Target, a DUF1573 domain-containing protein from Bacteroidota: MKRDIQLYLIILTVALTGCAGRTQKGSGNSLSSDTGKAVLTFREYEHLFGKVNEGEKAGCIFTFENTGTSDLVILAATTTCGCTVPEYDRKPVSPGETGKLEVIFDTSGRSGIQSKIITVRSNAVNPVVLLKITAEVINSNNN

Starting design, a 63-residue minibinder: QLERWFSREERNRMVREMERPGMSSSDARAFLRQRARQEESPEEFLRWFRDWLADAWEAAQQQ

Predicted complex (target, then binder):
Amino acid sequence: MKRDIQLYLIILTVALTGCAGRTQKGSGNSLSSDTGKAVLTFREYEHLFGKVNEGEKAGCIFTFENTGTSDLVILAATTTCGCTVPEYDRKPVSPGETGKLEVIFDTSGRSGIQSKIITVRSNAVNPVVLLKITAEVINSNNN
Amino acid sequence: QLERWFSREERNRMVREMERPGMSSSDARAFLRQRARQEESPEEFLRWFRDWLADAWEAAQQQ
């Protein structure tokens, strides 16, 4: 009699604990289910504007592809100065799809060879990609 | 081409330098190959590489 009641109470406790434990450990299964990896692949790593007149805004587009097996998200694109403005879609990019990163360089107040690094951060297995732009800024005053 | 201009050890060293600011080995190699196709001499390639390192160092200091 008393042993049967104690076994019944033990069974009820284990059932509740098991469900809660599995729910909290579900992150392991979710992490295992998300074994796909995003891969950020650029077609070009450098853009050469050539000669640009001082005061002009020079623009280019870096095309990238998600060559991985899960969604790619661009988290940030930064540069060394505010004269270079990266713009990009914040929406996830599905495997095999492409995206664009637009870069505008304002040449005002600059002269000669100018180069800038754009640091692109993402959720990819290659989480940091460095891109470079280069321009030769021509000033009319130097003629 | 990189392989005609630089030994395996020299190429690996350049890749390691590009990894310091965070590029993957495969991205670094792709970048170096892409740039080498645009250069006519190893001397101009090395000048470009030094400029790239300086730019990457500057970018890293401002993060």

The site spans several target strands and nearby loops. The binder's second helix lies against the target's Tyr45 and Glu46, while its third helix covers the target's hydrophobic Ile117 and Leu130 and reaches Ser115 and Lys132. Every structure and outcome here is computed, and none rests on a measurement.

## Candidate 1: Q38R

Is Q38R predicted to raise binding over the starting design?

Result: It is, by a wide margin, and this becomes the current lead. On the binder's second helix, Gln38 only grazes the target's Glu46 and Leu48, whereas Arg38 rests against Leu48. The mutation also puts a positive charge near the acidic Glu46, a plausible source of the gain.

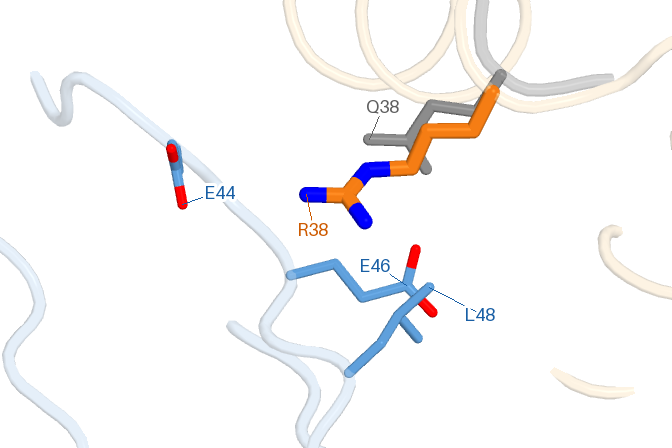
Q38R, with the old side chain in gray, the new one in orange, and target residues Glu44, Glu46 and Leu48 in blue. Here and below, any dashes link polar atoms that lie close in one sampled model; only those that persist from model to model count as bonds in the text.

## Candidate 2: F31M

Does F31M give better predicted affinity than the current lead has?

Result: No, much poorer. The binder's Phe31, on the second helix, lies against the target's Tyr45 and Glu46. With methionine there, no reliable bound arrangement emerges. In these surroundings, a flexible chain may not replace the support of a rigid ring.

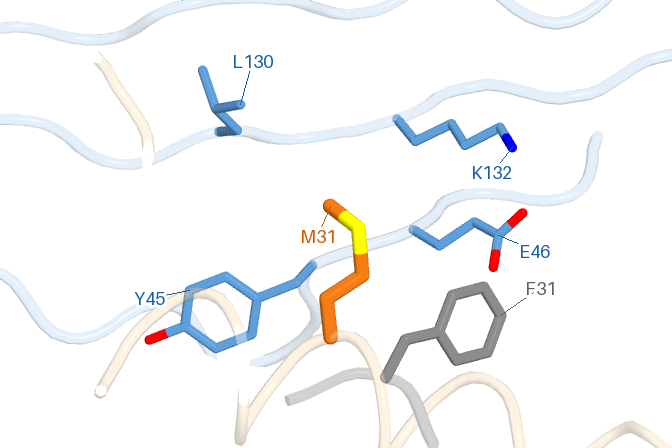
F31M beside target residues Tyr45, Glu46, Leu130 and Lys132.

## Candidate 3: F31Q

Is F31Q likely to make the binder stickier toward the target?

Result: No, it is predicted to be far less sticky. Glutamine replaces the same ring with a polar amide, and the binder's placement becomes uncertain. This suggests that the spot beside the target's Tyr45 prefers a nonpolar side chain.

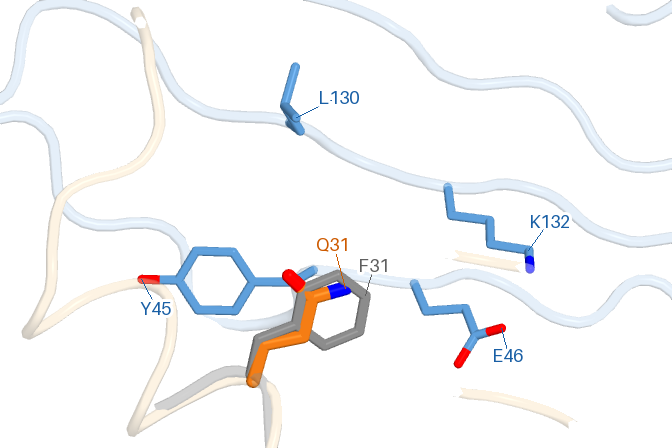
F31Q, overlaid on the earlier design's pose, with target residues Tyr45, Glu46 and Leu130.

## Candidate 4: P21L

Is the P21L variant expected to bind worse than the current lead?

Result: No, better, and Leu21 is carried forward with Arg38. Pro21, on the binder's first helix, sits against the target's Leu130, while Leu21 only brushes Val128 and Leu130. Leucine suits these hydrophobic neighbors, but the contacts do not explain the gain.

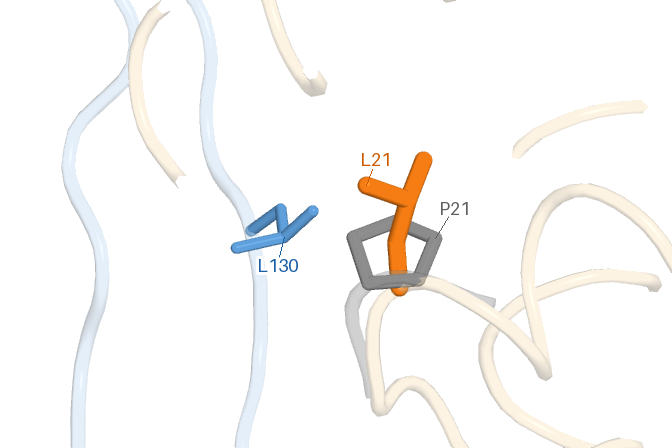
P21L next to the target's Leu130.

## Candidate 5: L21F+S24Y+D27N

Does L21F+S24Y+D27N raise predicted binding?

Result: It doesn't; it lowers it sharply. In the current lead, the binder's Asp27, on the second helix, hydrogen-bonds to the target's Tyr45 and Asn126, and its loop residue Ser24 skims Asn126 and Val128. The candidate has no dependable pose. Removing the charge at 27 or adding rings at 21 and 24 could be responsible.

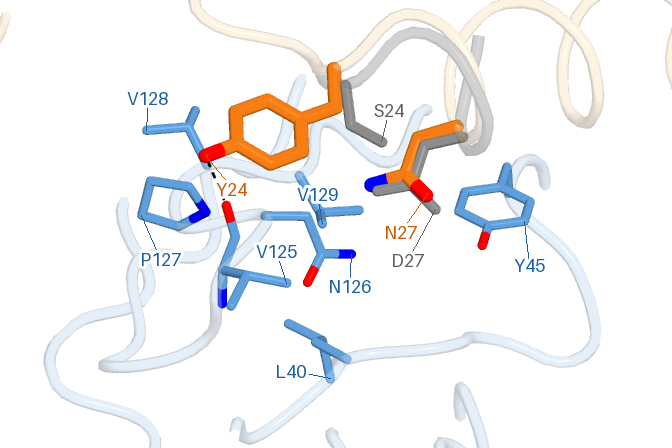
D27N and S24Y near target residues Tyr45, Asn126 and Val128.

## Candidate 6: R38K

Does R38K improve on the current lead's modelled affinity?

Result: No, the two are about equal, and Arg38 stays. The binder's Lys38 makes only glancing contact with the target's Glu46 and Leu48, much as glutamine does, yet it matches arginine. Positive charge therefore seems to matter more here than close contact with Leu48.

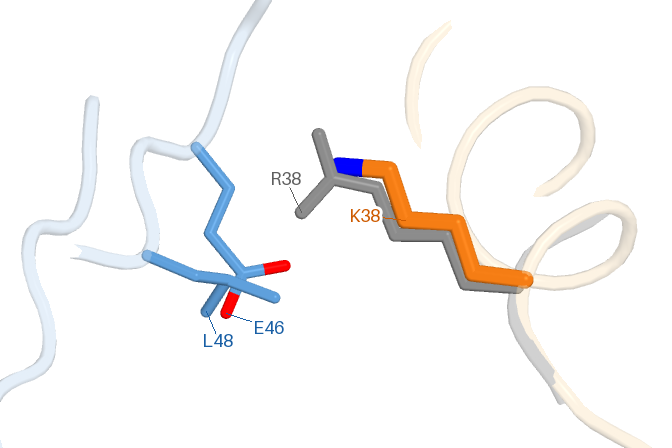
R38K with the target's Glu46 and Leu48.

## Candidate 7: L21D+F31Y+D55M

Is L21D+F31Y+D55M expected to make the binder stickier?

Result: No, far less sticky. The binder's Asp55, on the third helix, has a hydrogen bond to the target's Ser115 and a salt bridge to Lys132, which methionine cannot reproduce. The other mutations bring a charge near the target's Leu130 and a hydroxyl near Tyr45. No clear pose results, and the three effects cannot be separated.

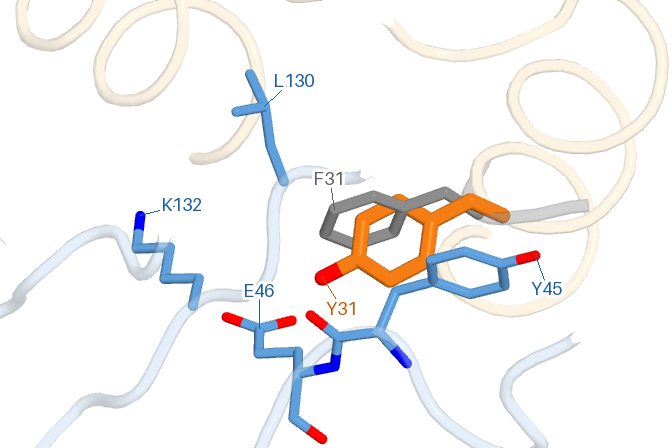
F31Y, superimposed on the earlier design's pose, among target residues Tyr45, Glu46, Leu130 and Lys132.

## Candidate 8: D55L

Is the D55L variant predicted to be worse at binding than the current lead?

Result: Yes, much worse. The binder's Leu55 lies against the target's Ser115, Lys116 and Ile117 but gives up aspartate's hydrogen bond and salt bridge. The binder's Trp48 also loses its hydrogen bond to the target's Glu46, although Leu21 settles onto the target's Leu130. The added packing apparently cannot repay the lost polar contacts.

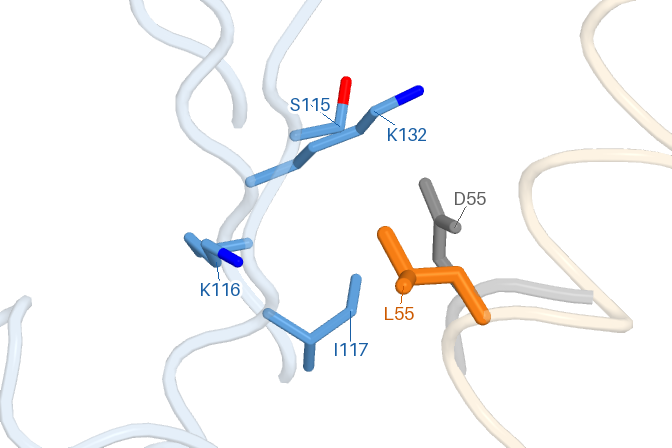
D55L against target residues Ser115, Lys116, Ile117 and Lys132.

## Candidate 9: M23Q+A30L+R38H

Does M23Q+A30L+R38H raise computed binding?

Result: It doesn't; it causes a large drop. The binder's Met23, in a loop, and Ala30, on the second helix, both touch the target's Tyr45, with Met23 also reaching Leu130. The candidate cannot be placed with confidence. Polarity at 23, crowding at 30 and weaker charge at 38 are all possible causes.

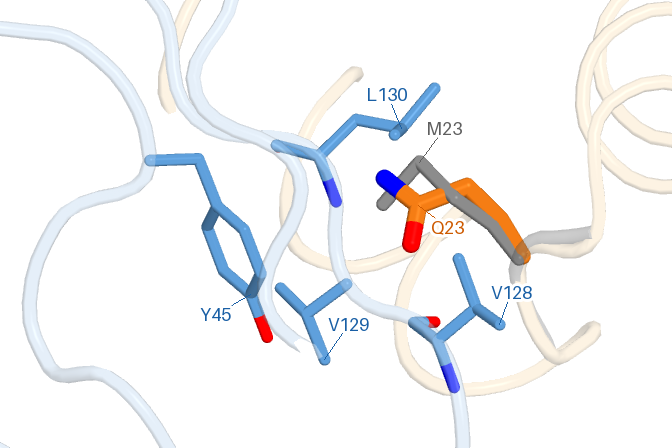
M23Q, laid onto the earlier design's pose, with target residues Tyr45, Val128 and Leu130.

## Candidate 10: L21E

Does L21E give better predicted affinity than the current lead has?

Result: No, far poorer. The binder's Leu21 scarcely touches the target's Val128 and Leu130, yet glutamate leaves the binding mode unresolved. A carboxylate is costly to pull away from water, which may explain its poor showing beside these nonpolar residues.

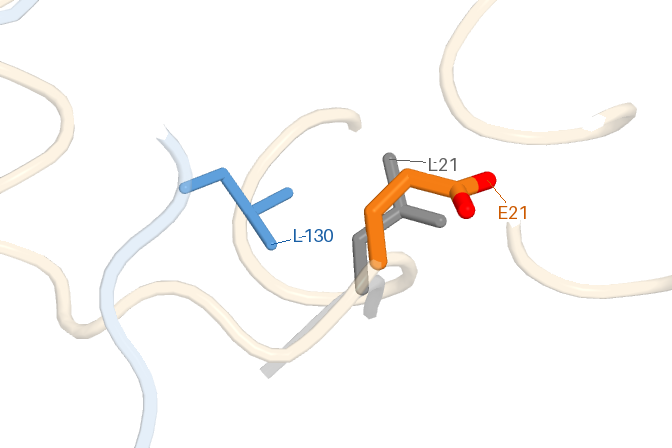
L21E beside the target's Leu130.

## Candidate 11: D27E

Is D27E likely to make the binder stickier?

Result: No, it is modelled as much less sticky. Glutamate keeps the charge of the binder's Asp27 but is one carbon longer, and no trustworthy pose is found. The hydrogen bonds to the target's Tyr45 and Asn126 probably depend on aspartate's exact reach.

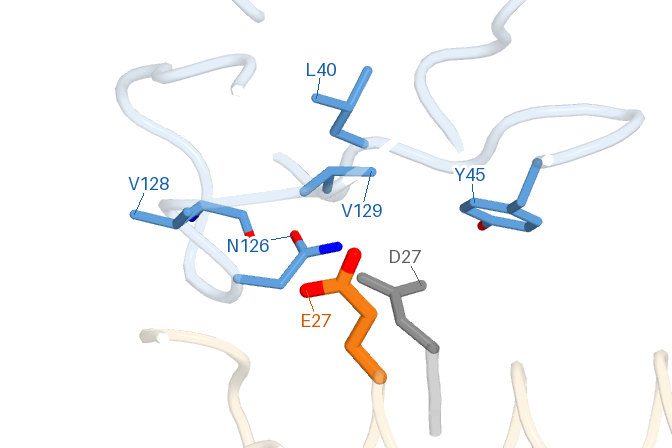
D27E among target residues Leu40, Tyr45 and Asn126.

## Candidate 12: F31Y+W52Y+A59E

Is the F31Y+W52Y+A59E variant expected to bind worse than the current lead?

Result: Yes, far worse. On the binder's third helix, Trp52 meets the target's Leu130 and Lys132, and Ala59 meets Ile117. The mutations add two hydroxyls and a charge to a largely nonpolar face, which may be why no convincing complex forms. None can be blamed individually.

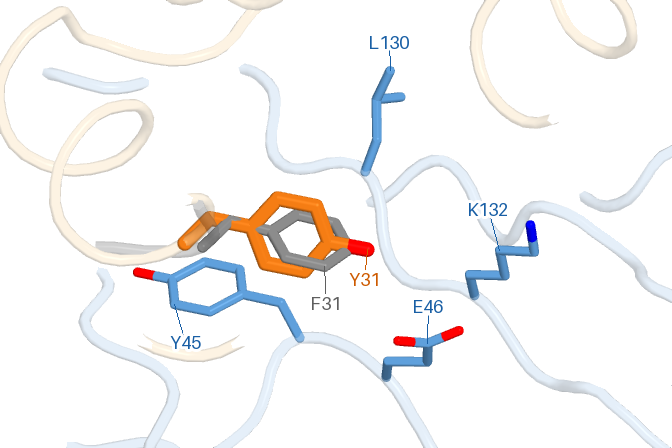
F31Y, overlaid on the earlier design's pose, near target residues Tyr45, Glu46, Leu130 and Lys132.

## Candidate 13: F31D

Does F31D raise predicted binding?

Result: It doesn't; it lowers it greatly. Aspartate removes the binder's nonpolar cover over the target's Tyr45 and sets a negative charge near Glu46. Lost packing and repulsion are reasonable inferences, though the candidate's pose is too uncertain to show either.

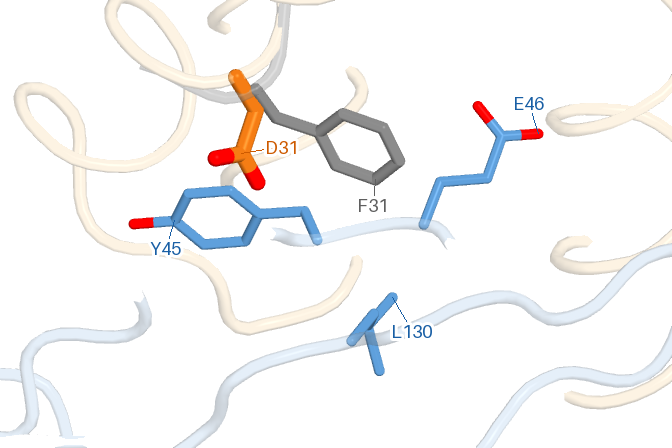
F31D, placed on the earlier design's pose, with target residues Tyr45, Glu46 and Leu130.

## Candidate 14: F31M+D51E+W52F

Does F31M+D51E+W52F give better modelled affinity than the current lead has?

Result: Yes, better, and all three mutations join the current lead. The binder's Met31 keeps contact with the target's Tyr45 but not Glu46. Phe52 lies on the target's Ile117 and Leu130, in place of tryptophan's Leu130 and Lys132. Glu51, on the third helix, only grazes the target's Lys132, as aspartate does. Elsewhere, the binder's Arg38 gains a salt bridge to Glu46 and its Leu21 closes onto Leu130, while its Met23 leaves Tyr45.

F31M alone fares badly in an earlier lead, so its effect depends on context. Methionine and the smaller ring at 52 may fit well together, but no candidate isolates the source of the gain.

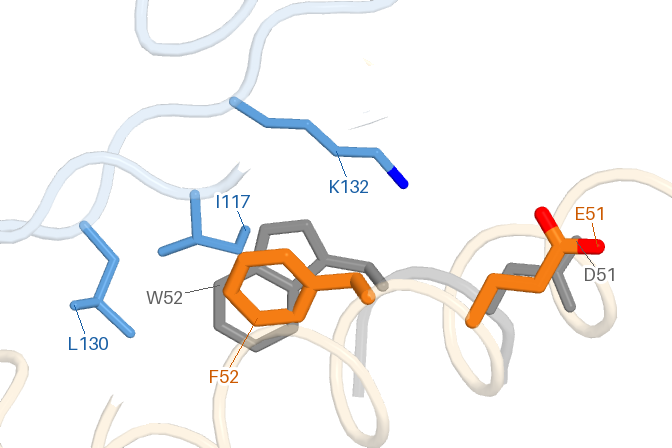
W52F and D51E with target residues Ile117, Leu130 and Lys132.

## Candidate 15: D27N+R38A+A59Y

Is D27N+R38A+A59Y predicted to make the binder stickier?

Result: No, far less sticky. Alanine at binder position 38 cannot keep arginine's contacts with the target's Glu46 and Leu48. Asn27 alters a hydrogen-bonding group, and Tyr59 adds bulk facing the target's Ile117. With no well-defined pose, any of these could contribute.

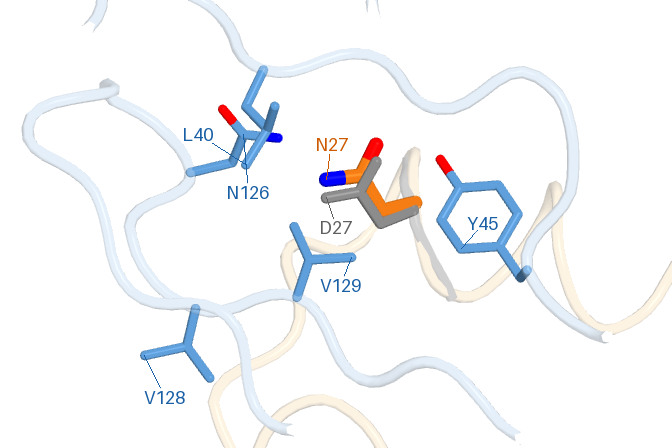
D27N, superimposed on the earlier design's pose, near target residues Leu40, Tyr45 and Asn126.

## Candidate 16: D27V

Is the D27V variant computed to bind worse than the current lead?

Result: Yes, much worse. Valine's side chain cannot make the hydrogen bonds that link the binder's Asp27 to the target's Tyr45 and Asn126. Their loss is a likely reason that the binder has no reliable placement.

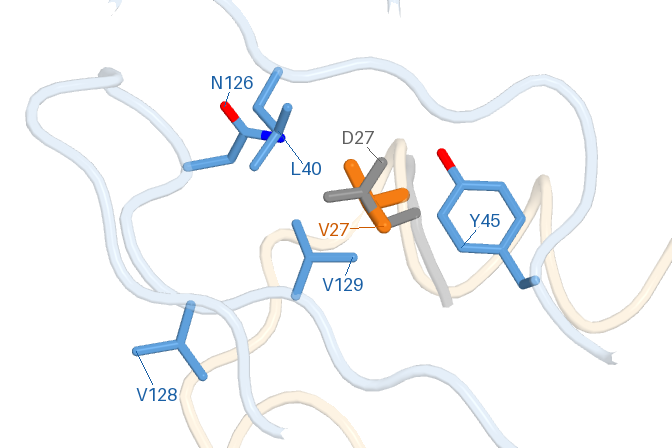
D27V beside target residues Tyr45, Asn126 and Val128.

## Candidate 17: R35Y

Does R35Y raise modelled binding?

Result: It doesn't; it lowers it steeply. The binder's Arg35, on the second helix, forms a salt bridge with the target's Glu46. Neutral tyrosine cannot, and the pose becomes doubtful. The pairing appears important even with Arg38 engaging the same glutamate, though the ring's bulk could also interfere.

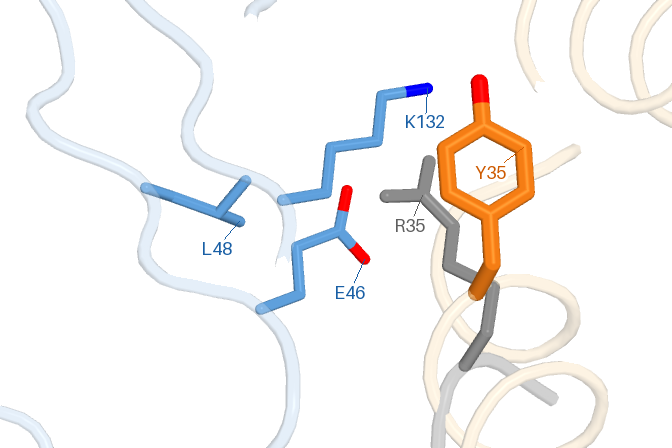
R35Y with target residues Glu46, Leu48 and Lys132.

## Candidate 18: D27S

Does D27S give better predicted affinity than the current lead has?

Result: No, much poorer. The binder's Ser27 still hydrogen-bonds to the target's Asn126 but loses both the bond to Tyr45 and the packing against it. New contacts from the binder's Ser24 and Gln34, to the target's Asn126 and Glu44 respectively, do not compensate. Serine seems too short to bridge both partners, and it lacks the charge.

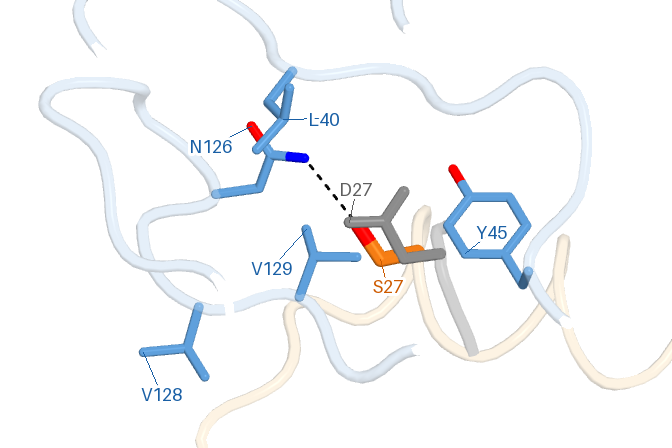
D27S among target residues Leu40, Tyr45 and Asn126.

## Which design comes out ahead?

Candidate 14, carrying P21L+F31M+Q38R+D51E+W52F, is the best overall. It is predicted to bind far better than the starting design, with a confidently modelled interface.

Final sequence: QLERWFSREERNRMVREMERLGMSSSDARAMLRQRARREESPEEFLRWFREFLADAWEAAQQQ

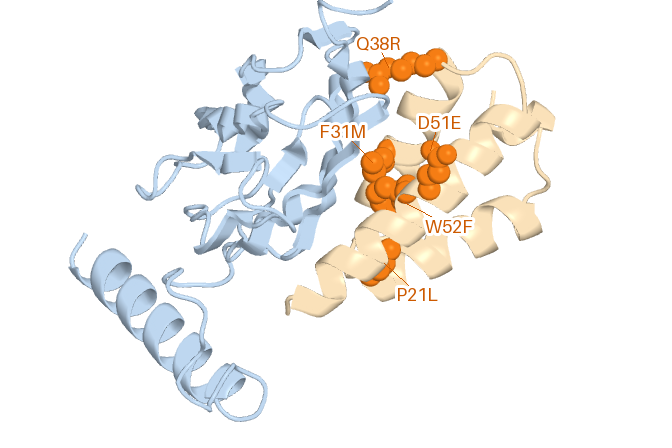
The final complex, with the target in pale blue, the binder in pale orange and the side chains that differ from the start as orange spheres.

## What does this target want from a binder?

Around the target's Tyr45, the predictions favor aspartate at binder position 27, bridging to Asn126. The binder's Ala30 and a nonpolar residue at 31 rest on the same tyrosine, and its Gln34, never varied, bonds to the target backbone at Arg43 and Tyr45. Opposite the target's Glu46, they favor arginine at 35 and a positive residue at 38, with the binder's Trp48 adding a hydrogen bond.

Over the target's Ile117 and Leu130, the favored design has nonpolar side chains at 21, 23, 52 and 59, bordered by Asp55 bonding to the target's Ser115. Methionine at 31 is favored only in a design that also has Leu21, Glu51 and Phe52.

The predictions argue against glutamate, valine or serine at binder position 27, glutamine or aspartate at 31, an acid at 21, and trading the charged residues at 35 or 55 for bulky neutral ones.